A patch made largely of alanines, prolines and exposed backbone gives a binder few large side chains to grip. That was the problem at this site on a bacterial stress-response A/B barrel domain-containing protein, where a helix runs into a loop and a strand, with charged groups scattered among the nonpolar ones. All structures and binding changes described here were predicted by computation, not observed.

The target sequence: MFRHVVMFTWTEDATEDQKAEVATRLRELPAVIGQLRDYVVGADAGINEGNFDFAVVADFDSPEDYLVYRDHPTHRAVIAEFIAPIVASRAAVQYAF

The starting 76-residue minibinder: GLFFPRSQYRRIAEGLRRYADRLERSGRARDPRIARIARELRRNYERFLRAFRAGDDRAIEEAAEDLMRLAFQLIQ

The predicted pose of the binder on its target:
Amino acid sequence: MFRHVVMFTWTEDATEDQKAEVATRLRELPAVIGQLRDYVVGADAGINEGNFDFAVVADFDSPEDYLVYRDHPTHRAVIAEFIAPIVASRAAVQYAF
Amino acid sequence: GLFFPRSQYRRIAEGLRRYADRLERSGRARDPRIARIARELRRNYERFLRAFRAGDDRAIEEAAEDLMRLAFQLIQ
């Protein structure tokens, strides 16, 4: 199995509707990207200071299947339309398990 | 024909323009690599606008693809 983890912070002017729409649009991807074995996204719970604002955990059978997701036109469009306008910072890690 | 509707390409390009604007205004623009990517994004956004106004579907798609390729070096 191969896991891709990415976290974002949002800009201060990002609205609650904009943040919610990111989650909505990302959750639509498993229906059109068959390589996604497990796909969980969500906003930080707000319990601890200093956390990132949002996380994506995506699981694949292989790194090659991750590349199909990475380069998938529907995934790229979600990034460009909904994430790019409000993203401030990004951190990511990927690993086999 | 276009892979997405023209209105979706416009939203794609606008999203990436807004990202480029923030990169240019941020302290991250002190990094020459980030500053160059932000300038290239803006240049390709102007190319996108010209293609969009001309109704040139191939040029619209090419400019949007170049915008995404540039931005995704930083966002992925």
């Amino acid at each position: 199995m191969f896991r891709h983890v990415v976290m974002f912070t949002w800009t201060e002017d990002a609205t609650e509707d904009q943040k919610a729409e990111v989650a909505t649009r990302l959750r639509e991807l498993p229906a059109v990207i068959g390589q996604l074995r497990d796909y969980v996204v969500g906003a930080d719970a707000g319990i601890n200071e200093g956390n990132f604002d949002f996380a994506v955990v995506a699981d694949f059978d292989s790194p090659e299947d991750y590349l199909v997701y990475r380069d998938h036109p529907t995934h790229r469009a979600v990034i460009a339309e909904f994430i790019a306008p409000i993203v401030a910072s990004r951190a990511a890690v990927q690993y086999a398990f | 024909g276009l892979f997405f509707p023209r209105s979706q390409y416009r939203r794609i390009a606008e999203g990436l323009r807004r990202y480029a604007d923030r990169l240019e205004r941020s302290g991250r623009a002190r990094d020459p690599r980030i500053a160059r990517i932000a300038r290239e994004l803006r240049r390709n956004y102007e190319r996108f606008l010209r293609a969009f106004r001309a109704g040139d579907d191939r040029a619209i798609e090419e400019a949007a693809e170049d915008l995404m390729r540039l931005a995704f070096q930083l966002i992925q």

Each round altered the best design so far, the parent. Residues belong to the binder unless marked as the target's.

Round 1 tried R11A/F72L/L74I. Arg11 on helix 1 formed a salt bridge with target Glu81, while on helix 3, Phe72 lay against target Arg76 and Ile79, and Leu74 grazed target Arg90. The mutant was predicted to bind far less avidly than the parent. The salt bridge vanished, Leu72 missed target Ile79, and helix 1 lost other packing, though no single swap could be blamed.

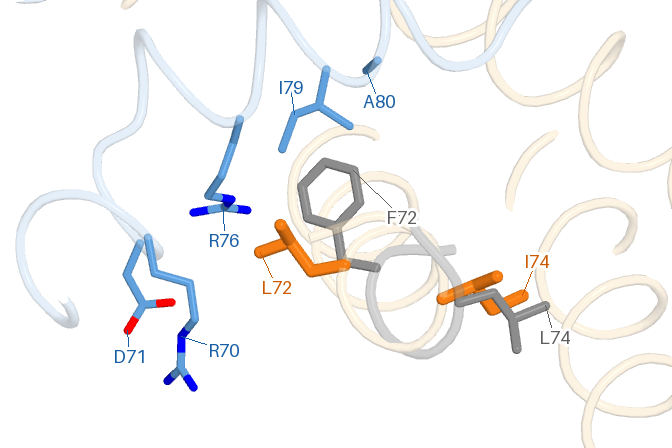
F72L/L74I near target Arg70, Arg76 and Ile79, with old side chains gray, new ones orange and target residues blue. Dashes in these pictures mark polar contacts in a single prediction; the text goes by what most predictions agree on, which may be fewer bonds.

Round 2 made E14D, shortening a helix 1 residue with no lasting target contact. Predicted affinity fell steeply. Gln8 and Arg18 lost their packing against target Glu81 and Pro85, respectively. Aspartate is a poorer helix former than glutamate, so it may have unsettled the helix carrying them.

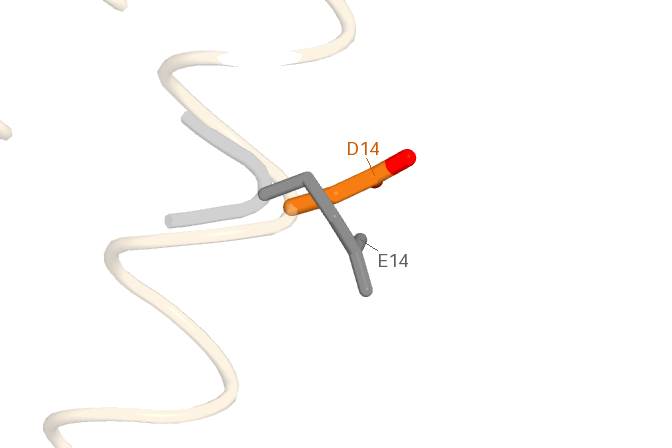
E14D, with no target residue close enough to draw.

Round 3 combined G15S/R28K/E65M. Gly15 on helix 1 skimmed target Ala80, Ala84 and Pro85, loop residue Arg28 brushed target Ala88, and Glu65 on helix 3 paired with target Arg76. Modelled association was favored over the parent, and all three swaps were kept. Ser15 and Lys28 hydrogen-bonded to the backbone of target Ala80 and Ala88, respectively. Met65 gave up the salt bridge, while Met68 spread onto target Ala77 and Ala80. Together, these gains plausibly outweighed the lost charge pair.

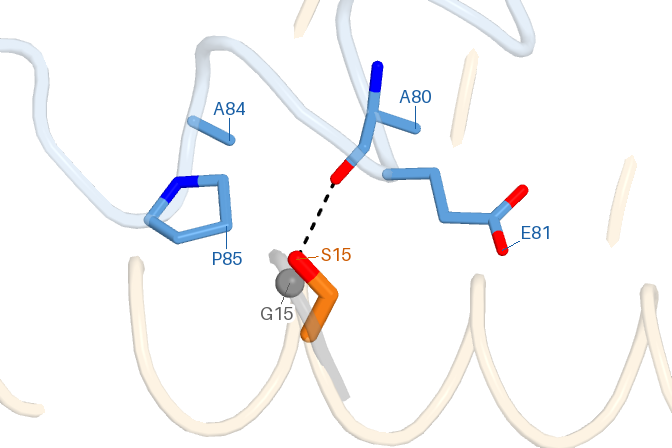
G15S beside target Ala80, Glu81, Ala84 and Pro85.

Round 4 reversed a charge with E46R, on helix 2 and out of steady contact with the target. The binder was expected to bind much as before. Arg46 found no partner on the target either, which probably explains the indifference, and the parent stayed.

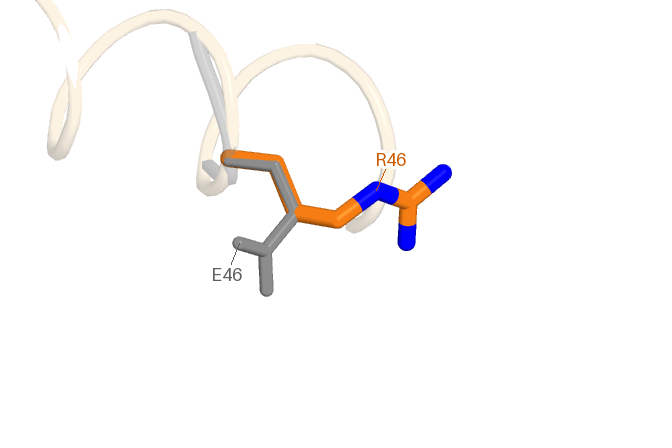
E46R, with no target residue within drawing distance.

Round 5 introduced L16Y/M68R/Q76W. Leu16 rested on target Ala80, Met68 covered target Arg76, Ala77 and Ala80, and the terminal Gln76 made a backbone hydrogen bond with target Arg90. This mutant was predicted to bind far less avidly, and it could not be placed reliably on the target. Crowding or repulsion from target Arg76 might have contributed, but there were no trustworthy contacts to check.

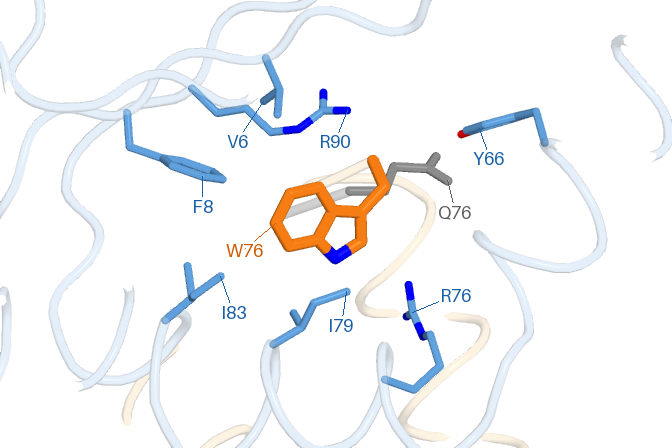
Q76W with target Phe8, Ile79, Ile83 and Arg90.

Round 6 tested F4P/I12W. Phe4, in the N-terminal loop, covered target Pro73 and Ala77, and Ile12 on helix 1 met target Ala77 and Ala80. Computed affinity dropped sharply, again without a dependable binding geometry. Proline may have constrained the loop, or tryptophan may have been too bulky between the helices.

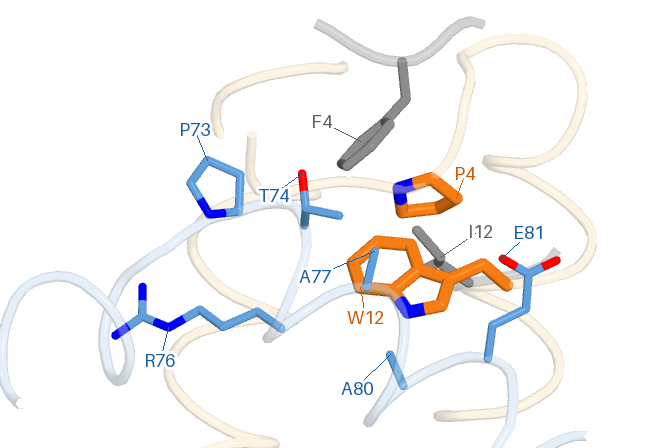
F4P/I12W laid onto the parent's pose, near target Pro73, Ala77 and Ala80.

Round 7 made L16V alone, trimming a helix 1 side chain that faced target Ala80. Predicted association was favored, and this became the parent. Val16 still reached target Ala80, Met65 settled onto target Pro73, and Gln76 gained a hydrogen bond to target Arg90. Ser15 exchanged its bond to target Ala80 for packing against target Glu81, to which Gln8 lost a hydrogen bond. The smaller side chain probably let the helices reseat.

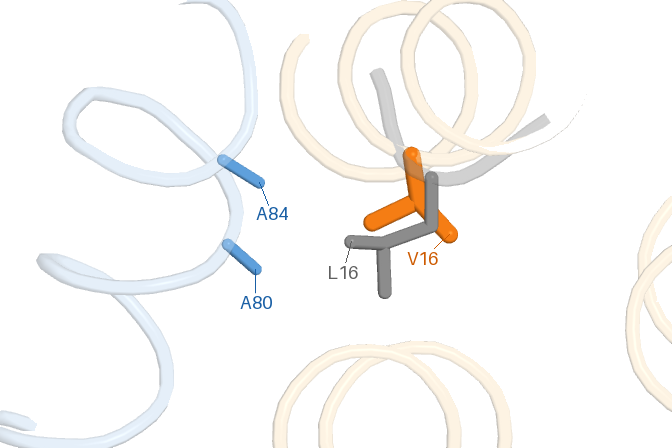
L16V opposite target Ala80 and Ala84.

Round 8 paired R22Q/M65F. Arg22 on helix 1 touched target Thr11 and hydrogen-bonded to the backbone of target Ala84, Pro85 and Val87, while Met65 lay on target Pro73. The model suggested binding about as before, so neither swap was kept. Gln22 retained the bond to target Pro85 and Phe65 still covered target Pro73, which together apparently sufficed.

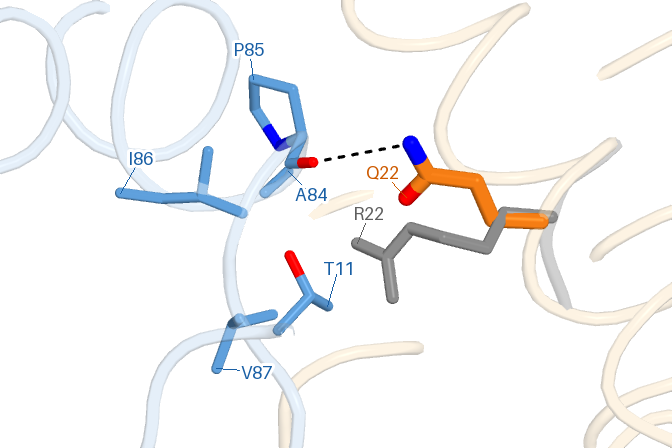
R22Q beside target Thr11, Ala84, Pro85 and Val87.

Round 9 altered helix 1 with R11K/Y19F/R22L. Arg11 paired with target Glu81, Tyr19 leaned on target Ala84 and Val87, and Arg22 held the target loop's backbone. The mutant was expected to bind far less avidly. Lys11 lost the salt bridge, Phe19 kept only target Ala84, and Leu22 had no stable partner. Loosening several points along one helix was the likely cost.

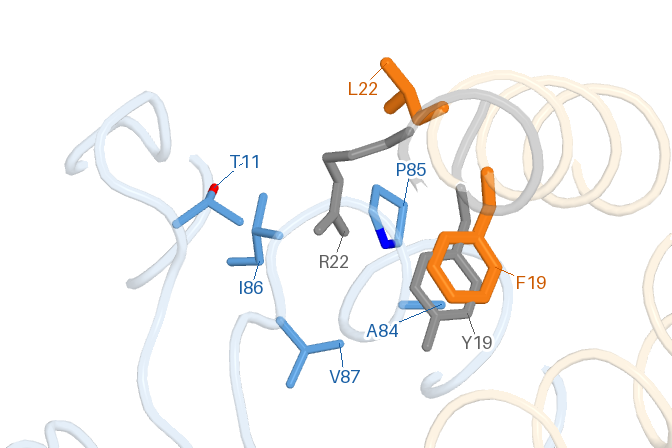
Y19F/R22L near target Ala84, Pro85 and Val87.

Round 10 tried G27P/F72A. Loop residue Gly27 made no lasting contact, whereas Phe72 lay against target Arg70 and Ile79. Predicted affinity climbed, and both swaps were carried forward. Ala72 hardly reached the target, but Met68 gained target Pro73, Arg69 met target Arg76, and Gln8 regained its bond to target Glu81. Removing the ring may have let helix 3 settle, or proline may have stiffened the loop; their effects were not separated.

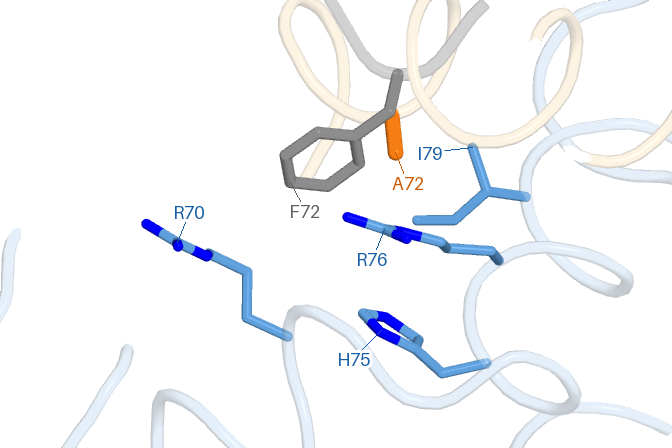
F72A facing target Arg70, Arg76 and Ile79.

Round 11 made F4L, replacing the ring over target Pro73 and Ala77. Modelled association was on par with the parent, which was retained. Leu4 only grazed target Ala77, suggesting that full aromatic packing was dispensable.

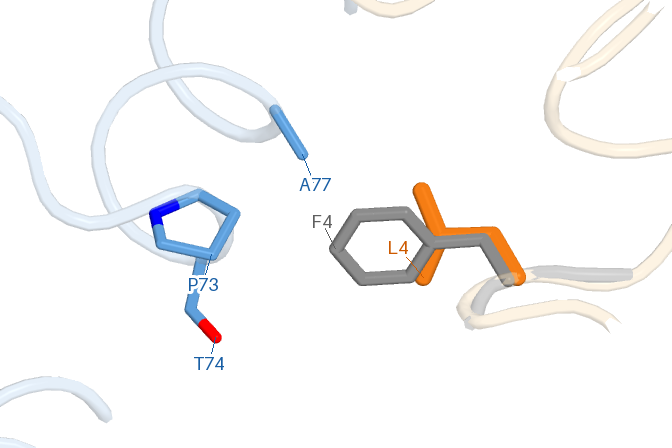
F4L near target Pro73, Thr74 and Ala77.

Round 12 combined Q8W/R69E. Gln8 hydrogen-bonded to target Glu81, and Arg69 lay against target Arg76. The binder was predicted to bind much less avidly. Both replacements kept those contacts, and Trp8 added target Ala77, but Phe3 and Phe4 lost their packing. The indole may have displaced the N-terminal loop, although the charge reversal could also have mattered.

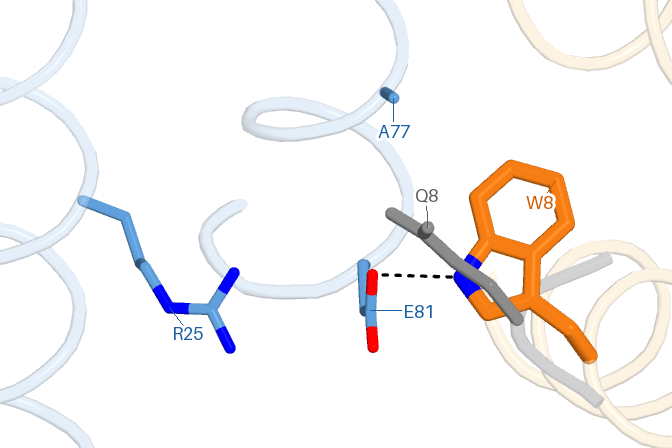
Q8W with target Arg25, Ala77 and Glu81.

Round 13 tested R22Y, replacing the arginine bonded to the target loop's backbone. Computed affinity was roughly preserved, and the parent stayed. Tyr22 lost those bonds but rested against target Thr11 and Ala88, so ring packing seemingly compensated.

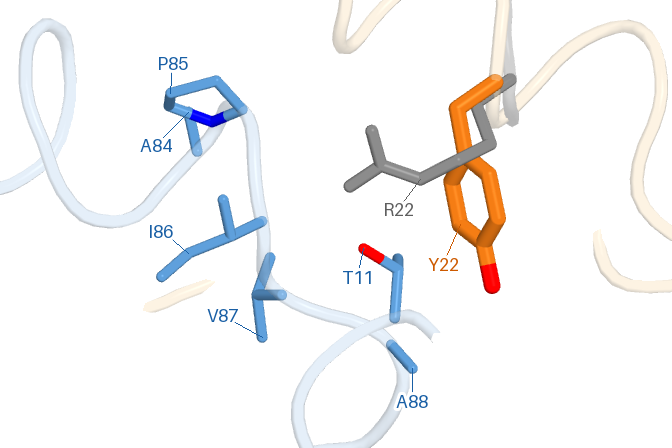
R22Y beside target Thr11, Pro85 and Ala88.

Round 14 paired R11A/K28Q, at the salt bridge to target Glu81 and the hydrogen bond to target Ala88. Predicted association was about level with the parent, and neither swap was adopted. Ala11 still touched target Glu81, and Gln28 kept the backbone bond. The salt bridge therefore looked optional in this background.

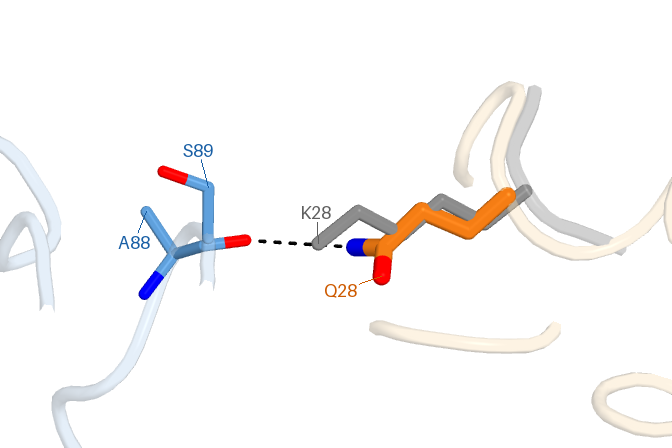
K28Q next to target Ala88 and Ser89.

Round 15 introduced F4M/Q8L, where Phe4 covered target Pro73 and Ala77 and Gln8 bonded to target Glu81. The mutant was expected to bind less avidly. Met4 preserved the packing, but Leu8 could not hydrogen-bond, and Arg11, Ile12 and Ser15 also lost interactions with target Glu81. That hinted at Q8L, without isolating it.

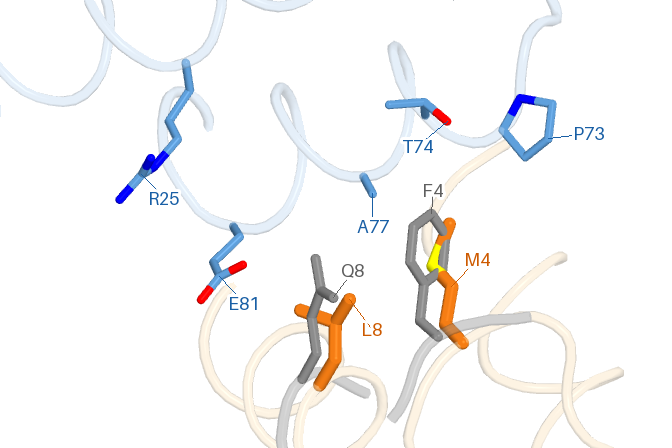
F4M/Q8L near target Pro73, Ala77 and Glu81.

Round 16 made F4N, putting an amide in place of that same ring. Predicted affinity declined. Asn4 made no lasting contact, and Phe3, Met65 and Met68 all came off target Pro73. Since leucine had been tolerated, a nonpolar side chain of reasonable size probably helped hold this cluster together.

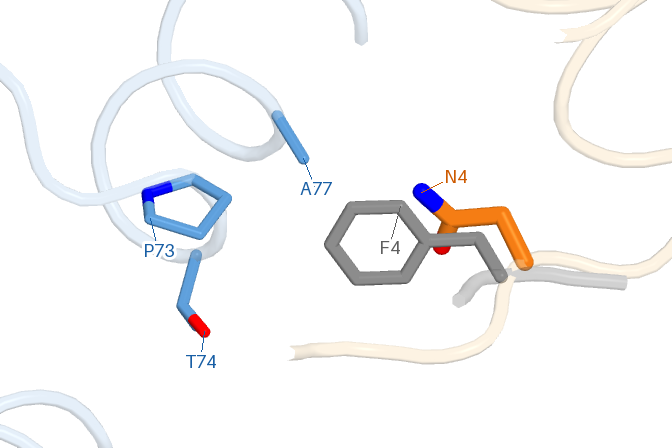
F4N near target Pro73, Thr74 and Ala77.

Round 17 tried R11K/R22L/I75Y. The arginines engaged target Glu81 and the target loop, while Ile75 on helix 3 nestled among target Phe8, Ile79, Ile83, Ala84 and Val87. Modelled association was strongly disfavored. The binder shifted, the salt bridge and the loop bonds disappeared, and Tyr75 lost target Ala84 and Val87 and the backbone bond with target Arg90. Tyrosine may have been too large, but R11K/R22L was also present in round 9 and could have been responsible.

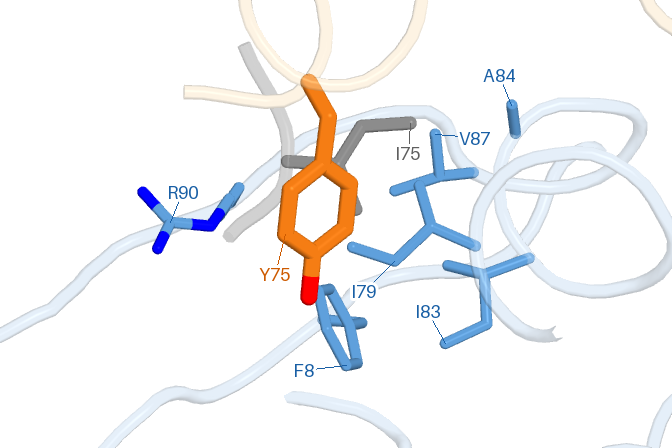
I75Y among target Phe8, Ile79, Ile83 and Arg90.

The best design overall came from round 10. It carried G15S/L16V/G27P/R28K/E65M/F72A, had a confidently modelled interface, and was predicted to bind far better than the start.

Its sequence: GLFFPRSQYRRIAESVRRYADRLERSPKARDPRIARIARELRRNYERFLRAFRAGDDRAIEEAAMDLMRLAAQLIQ

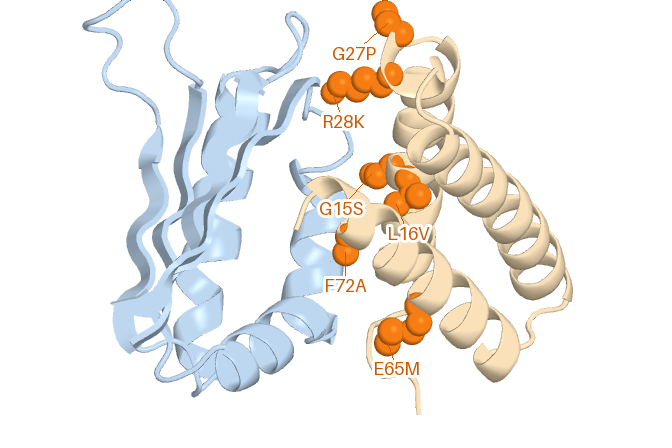
The whole final complex, with the target pale blue, the binder pale orange and side chains that differ from the start as orange spheres.

Along the target helix, the predictions favored nonpolar packing without excess bulk. Phe3, Phe4, Met65 and Met68 surrounded target Pro73, with leucine also acceptable at position 4. Ile12 and a compact Val16 faced target Ala77 and Ala80, and small residues at 15 and 72 featured in favorable combinations. Further along, Tyr19 covered target Ala84 and Val87, and Ile75 occupied the hydrophobic patch by target Phe8.

The favored polar contacts were hydrogen bonds from Gln8 and Ser15 to target Glu81, and from lysine or glutamine at 28 to the backbone of target Ala88. Position 22 accepted arginine, glutamine or tyrosine, each able to reach the target loop, while salt bridges seemed less important. The predictions argued against aspartate at 14 and asparagine at 4. Less certainly, because these came with other swaps, they also disfavored leucine at 8 or 22 and large aromatics at 8, 12, 16 or 75.